The starting design was a 78-residue helical minibinder directed at the ribonuclease P protein component from the Terrabacteria group. All structures and binding outcomes described here were computed, and none was measured.

Target sequence: MKKINIVKENRDYNRIIKENRPFKYKDYVIYIDKREPSIYRFGFSVGKKVGNAVTRNRVKRQIKAIVSQNDYQNDFDCIIIVGKGILDRSFSEMRDNLNFALKKLKLVKERKDA

Starting design: DNKAFEYLDEFVDKLEEHKAKGGGPMDEEVFAVLRSYSKKSGLSPQEFLTAIMLLYDLTNEEYDELYDSYFSFVERNQ

Predicted complex (target, then binder):
């Protein structure tokens, strides 16, 4: 995932979460901040209770890989927060659950209709 | 920065201990710690409320109740 498509600043994380409502699905809590079209950005949070640093880095890498597989609308910032229940999921389950949520939230571009 | 998210980590630790003792997600002692840590960290209360939602596996509807309960607590304790 390109650096420009990542939310890096704590003030942006705080603002996005403060100004928007969460959407919880399975082991994910997702916040979306819609804005004027330009690019999309994703922020990722894997809590300390998910595991040690090796485990958290592995989970974060897996979630980033899943997110990178789609084309997105260029009009949002999205924070994805992952709870410790994620450790009970296979990669296929992580992928299928996250993709379902992202599509339900209308972030993924519709293929074929462009 | 790292310091801000250390408060969130500490909050989650306290929350796990509270849950292990049979404590609820909307107990006023939880809200008191949340308010203090939100102020100290500069992170919004919503970041801490999200941690509660994840730990207690709250539904979206239950989160709305949590949100309203917390801000009612804040209003009463001004």

Binder helix 1 faced a basic patch, where Asp9, Asp13 and Glu16 formed salt bridges with target Lys48, Lys49 and Lys84. On the same helix, Val12 lay against target Lys49 and Phe5 against target Asn10. The binder's loop residue Ser44, with Gln46 and Glu47 of helix 3, covered target Ile17 and Lys18. Farther along helix 3, Thr50, Met53 and Leu54 gathered around Val29 on the target's sheet, and Thr50 hydrogen-bonded to target Tyr31. Binder Asp57, in a loop, and Asn60, Tyr63 and Asp64, in helix 4, followed the target stretch from Arg21 to Lys24.

Each round edited the best binder so far, termed the template.

## Round 1: Tyr67

Histidine was tried in place of Tyr67, a helix 4 residue that only grazed target Arg21. Relative to the starting design, the variant was predicted to bind better, and it became the template. His67 rested against Arg21, suggesting that the smaller ring fitted more readily beside the arginine.

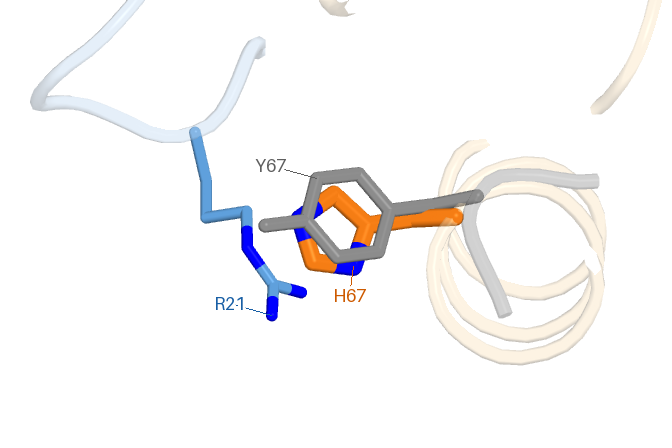
Histidine (orange) in place of Tyr67 (gray), beside target Arg21 (blue). Only one of the repeated predictions is pictured each time, with dashes for its possible hydrogen bonds; the text follows the consensus of the predictions, so the two can differ.

## Round 2: Tyr63 and Asp64

Helix 4 received glutamate in place of Tyr63, which lay on target Pro22, and threonine in place of Asp64, which paired with target Arg21. With the template as the baseline, predicted affinity fell sharply. No reliable complex emerged. Losing the aromatic ring against proline may have mattered, but the edits were not separated.

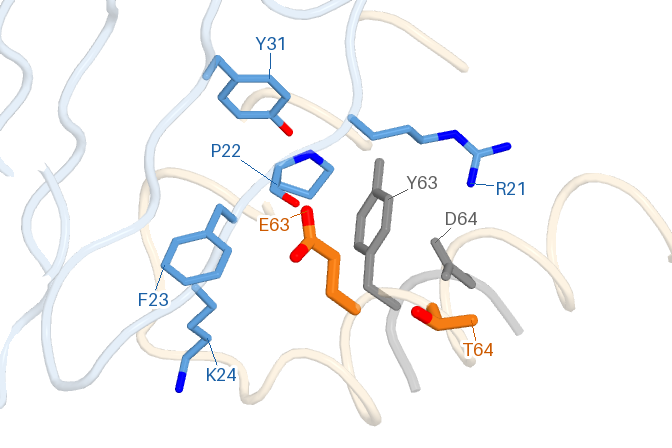
Glutamate in place of Tyr63 and threonine in place of Asp64, overlaid on the template's pose near target Arg21 and Pro22.

## Round 3: Asp9 and Gln46

Glutamine went in place of Asp9, the helix 1 partner of target Lys48, and tryptophan in place of Gln46, which contacted target Ile17 and Lys18. Versus the template, modelled binding was far worse. The binder's placement was uncertain, and either a lost charge pair or crowding by the indole could have been responsible.

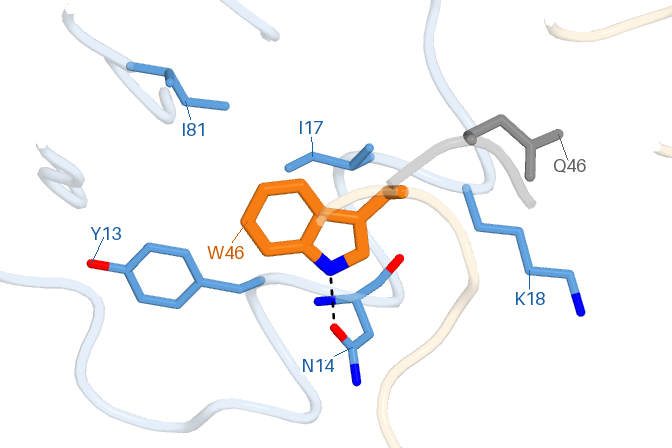
Tryptophan in place of Gln46, near target Asn14, Ile17 and Lys18.

## Round 4: Asp13

The edit was tyrosine in place of Asp13, which formed a salt bridge from helix 1 to target Lys49. Relative to the template, it was expected to bind far worse. Although the new contacts could not be assigned, this single edit suggested that a bulky neutral ring was a poor substitute for a carboxylate facing lysine.

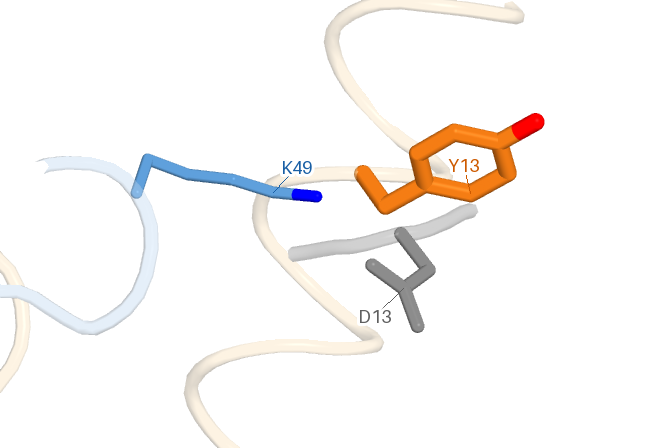
Tyrosine in place of Asp13, superposed on the template's pose beside target Lys49.

## Round 5: Leu54 and Asp64

This round combined isoleucine in place of Leu54, which touched target Val29, with glutamate in place of Asp64, the partner of target Arg21. With the template as the baseline, the pair greatly lowered computed affinity. No dependable binding mode was found. Both edits preserved chemical character, so altered branching or reach may have been the cause.

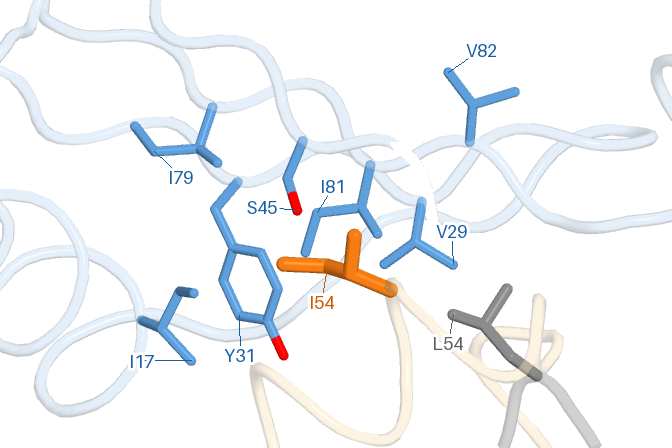
Isoleucine in place of Leu54, overlaid on the template's pose near target Val29, Tyr31 and Ile81.

## Round 6: Asp64

Proline was put in place of Asp64, again at the salt bridge to target Arg21. Versus the template, the variant was predicted to bind far more weakly. It could not be positioned reliably. Proline lacks a backbone amide hydrogen and may have distorted helix 4, so the loss could not be assigned to the salt bridge.

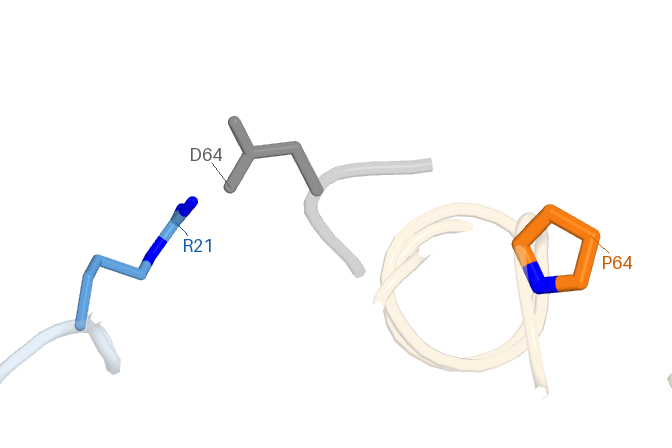
Proline in place of Asp64, laid onto the template's pose beside target Arg21.

## Round 7: Ser38

Helix 2 received valine in place of Ser38, which had no persistent contact with the target. Relative to the template, modelled binding was much poorer. The complex was ill defined, and contacts did not explain the result. A β-branched side chain might have disturbed the binder's own fold.

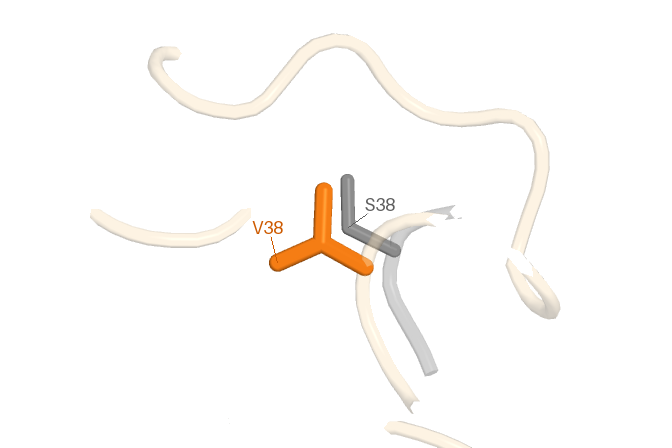
Valine in place of Ser38, overlaid on the template's pose, with no target residue close enough to draw.

## Round 8: Glu16 and His67

The edits were glutamine in place of Glu16, which paired with target Lys49, and arginine in place of His67, which lay against target Arg21. With the template as the baseline, predicted affinity dropped steeply. No trustworthy arrangement resulted. Both edits made the binder less negative, which plausibly suited these basic sites poorly.

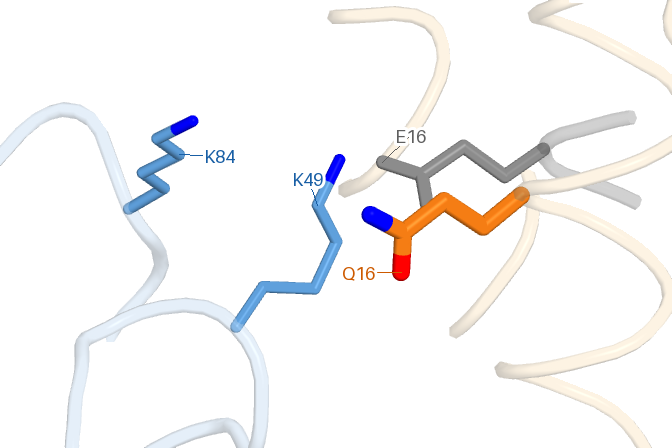
Glutamine in place of Glu16, with target Lys49 and Lys84.

## Round 9: Phe5 and Asp64

Tyrosine was introduced in place of both Phe5, which contacted target Asn10, and Asp64, which paired with target Arg21. Versus the template, the variant was predicted to bind better, and both edits were carried forward. Tyr5 kept the Asn10 contact, Tyr64 lay against Arg21, and binder Glu47 gained contact with target Asn14. The salt bridge was thus dispensable here, perhaps because an aromatic ring can also sit favorably against arginine. Neither edit could be credited alone.

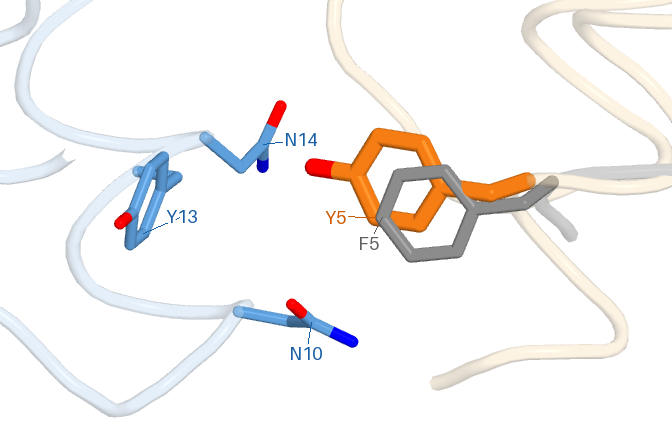
Tyrosine in place of Phe5, near target Asn10, Tyr13 and Asn14.

## Round 10: Thr50 and Leu54

Helix 3 received leucine in place of Thr50, which hydrogen-bonded to target Tyr31, and glutamine in place of Leu54, which touched target Val29. Relative to the template, the pair was expected to bind far worse. The binding geometry was unresolved. Removing a bonding hydroxyl and setting an amide beside valine may each have mismatched the target's sheet.

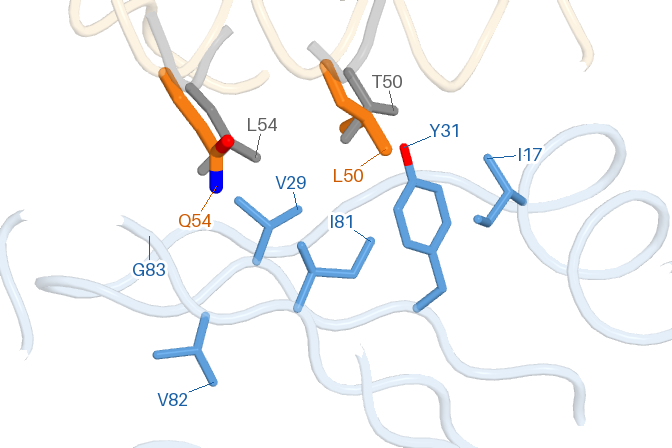
Leucine in place of Thr50 and glutamine in place of Leu54, near target Val29 and Tyr31.

## Round 11: Asp1 and Leu58

Asparagine went in place of Asp1 and isoleucine in place of Leu58, loop residues that only brushed target Asn10 and Lys24, respectively. With the template as the baseline, computed affinity was greatly reduced. No convincing complex was obtained, and such marginal contacts did not account for the loss.

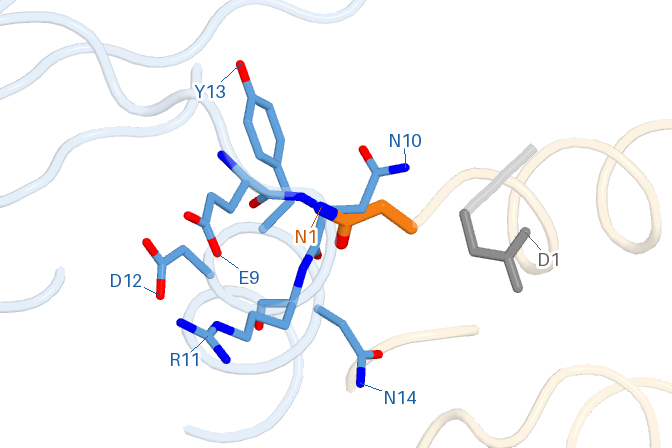
Asparagine in place of Asp1, superposed on the template's pose near target Glu9, Asn10 and Arg11.

## Round 12: Leu43 and Gln46

This round paired serine in place of Leu43, a loop residue lying against target Asn14, with methionine in place of Gln46, which contacted target Ile17 and Lys18. Versus the template, predicted binding was far weaker. The binder's orientation was uncertain. Loss of the leucine's bulk or the glutamine's amide could have contributed.

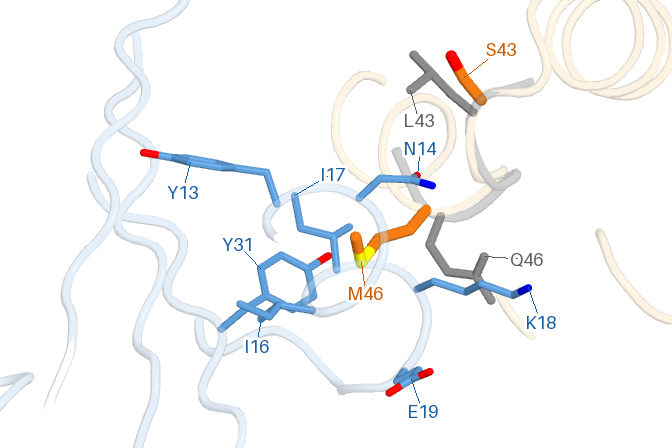
Serine in place of Leu43 and methionine in place of Gln46, overlaid on the template's pose near target Asn14, Ile17 and Lys18.

## Round 13: Leu43

Phenylalanine was tried in place of Leu43, at the same contact with target Asn14. Relative to the template, it was modelled to bind far worse. Its contacts could not be established, but hydrophobicity alone seemed insufficient, and the loop may have needed leucine's shape.

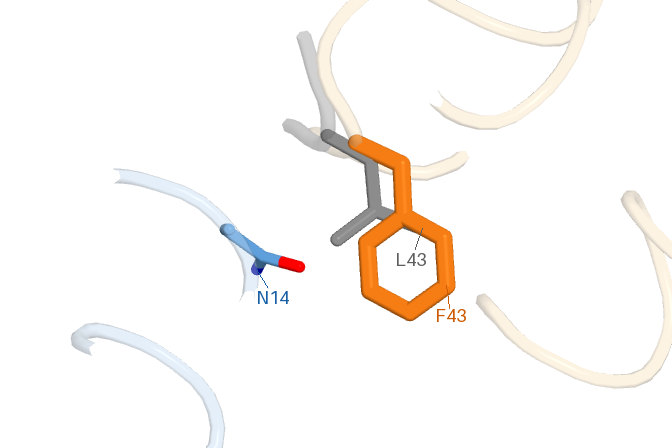
Phenylalanine in place of Leu43, beside target Asn14.

## Round 14: Ser44 and Glu47

The edits were alanine in place of Ser44, which hydrogen-bonded to target Asn14 and touched Lys18, and valine in place of Glu47, which contacted target Asn14 and Ile17. With the template as the baseline, they raised predicted affinity, and both were retained.

Ala44 lost the side-chain hydrogen bond but kept the backbone one and the Lys18 contact, while Val47 rested on Ile17. Binder Gln46 gained a hydrogen bond to the target backbone at Lys18, binder Thr50 met target Val29, and binder Leu43 left Asn14. Smaller nonpolar side chains may have seated helix 3 more snugly, although their separate effects were unknown.

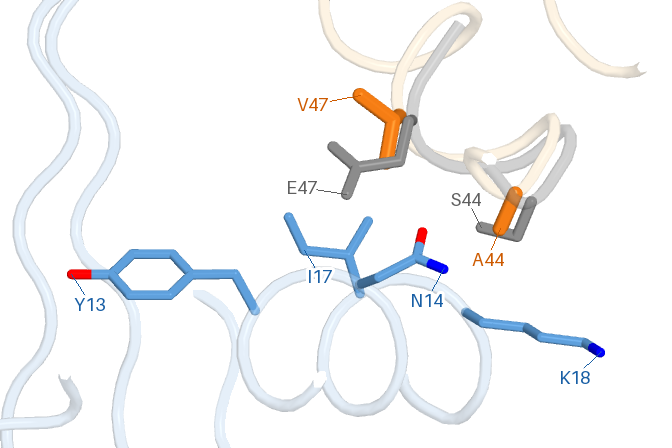
Alanine in place of Ser44 and valine in place of Glu47, near target Asn14, Ile17 and Lys18.

## Round 15: Ala44 and Val47

Leucine went in place of both Ala44, which engaged target Asn14 and Lys18, and Val47, which touched target Ile17. Versus the template, computed binding was much worse. Leu44 contacted all three residues but lacked the backbone hydrogen bond, and Leu47 only skimmed target Ile17 and Ile81. Binder Gln46 lost its hydrogen bond, and binder Tyr5 and Glu16 lost their packing against target Asn10 and Lys49. The added bulk probably shifted the whole binder.

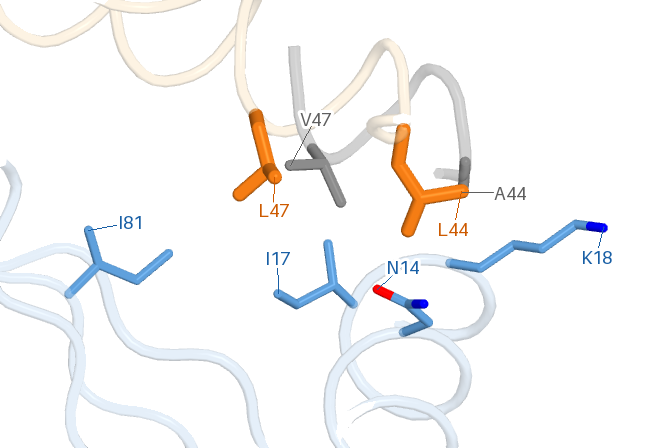
Leucine in place of both Ala44 and Val47, with target Asn14, Ile17, Lys18 and Ile81.

## Round 16: Asn60

Helix 4 received arginine in place of Asn60, which lay against target Phe23 and Lys24 and hydrogen-bonded to the Lys24 backbone. Relative to the template, the edit was predicted to weaken binding greatly. Arg60 made only a glancing contact with target Pro22, and binder Gln46 lost its hydrogen bond. A long cationic chain apparently could not replace a short amide along this basic stretch.

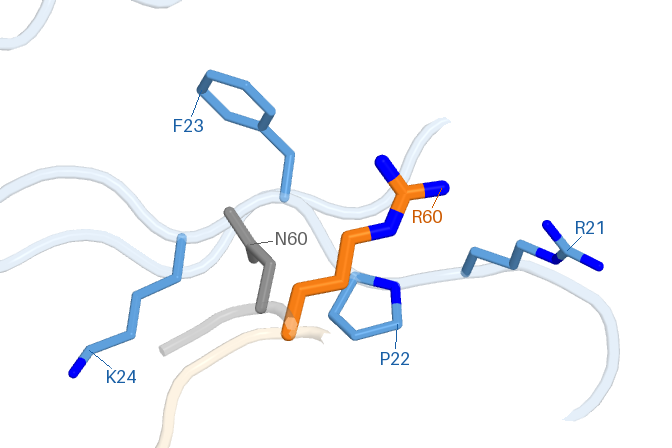
Arginine in place of Asn60, beside target Arg21 through Lys24.

## Round 17: Asn60

Tryptophan was next tried in place of Asn60, at the same site on target Phe23 and Lys24. With the template as the baseline, modelled affinity fell sharply. No well-defined complex emerged. Like arginine, tryptophan was probably too large to reproduce the close approach to the target backbone.

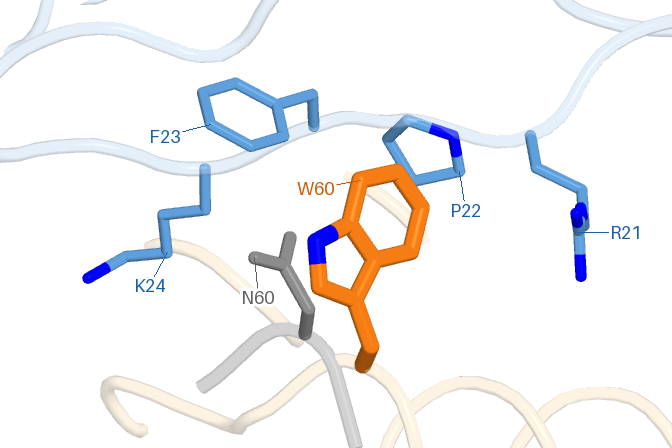
Tryptophan in place of Asn60, beside target Arg21 through Lys24.

## Round 18: Tyr5 and Leu54

Glutamate went in place of Tyr5, which contacted target Asn10, and threonine in place of Leu54, which touched target Val29. Versus the template, the variant was expected to bind worse. Glu5 made no lasting contact, Thr54 scarcely reached Val29, and binder Thr50 lost its packing there. Reduced coverage at either site could explain the decline.

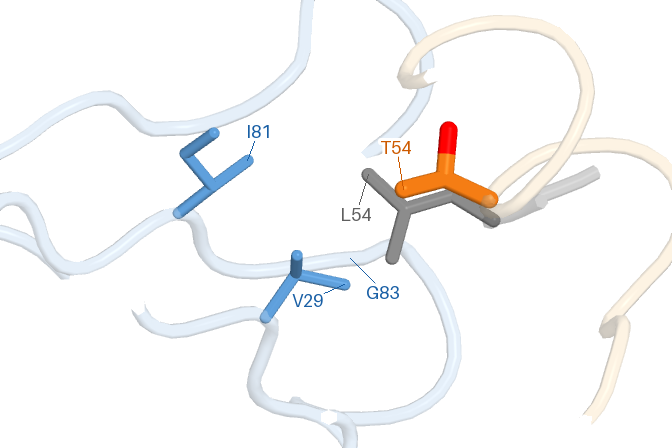
Threonine in place of Leu54, near target Val29, Ile81 and Gly83.

## Round 19: Gln46 and Asp68

The edits were glutamate in place of Gln46, which contacted target Ile17 and Lys18 and bonded to the latter's backbone, and alanine in place of Asp68, a helix 4 residue without stable target contact. Relative to the template, predicted binding was worse. Glu46 kept the packing but lost the hydrogen bond, and Ala68 stayed off the interface. Glutamate's inability to donate that bond was a likely cause, though the edit was not isolated.

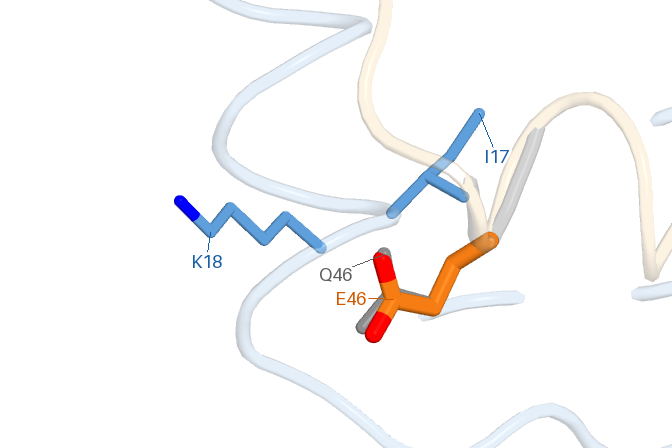
Glutamate in place of Gln46, with target Ile17 and Lys18.

## The final design and the target's preferences

The best design was that of round 14, predicted to bind far better than the start through a confidently modelled interface. It carried tyrosine in place of Phe5 and Asp64, alanine in place of Ser44, valine in place of Glu47 and histidine in place of Tyr67.

Final design: DNKAYEYLDEFVDKLEEHKAKGGGPMDEEVFAVLRSYSKKSGLAPQVFLTAIMLLYDLTNEEYYELHDSYFSFVERNQ

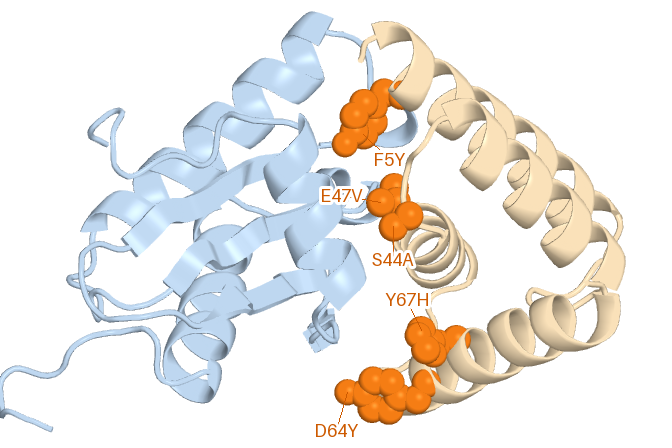
The final complex, with the target pale blue, the binder pale orange and side chains that differ from the start as orange spheres.

The predictions favored an acidic helix 1, with Asp9, Asp13 and Glu16 facing target Lys48, Lys49 and Lys84, although only Asp13 was tested alone. At the center, they favored compact Ala44 and Val47 against the target helix bearing Ile17, with Thr50, Leu54 and the unvaried Met53 around target Val29. The amides of binder Gln46 and Asn60 supplied hydrogen bonds to the target backbone, and the unvaried Asp57 paired with target Lys24. Aromatic rings at binder positions 5, 63 and 64 covered target Asn10, Pro22 and Arg21, respectively. Many of these preferences rested on paired edits.

The predictions disfavored added bulk at binder positions 44 and 47 together or at 60, positive charge near the target's basic residues, and proline in helix 4. They also favored leaving binder Ser38 and Leu43 intact, since even residues with little direct contact could strongly affect computed binding.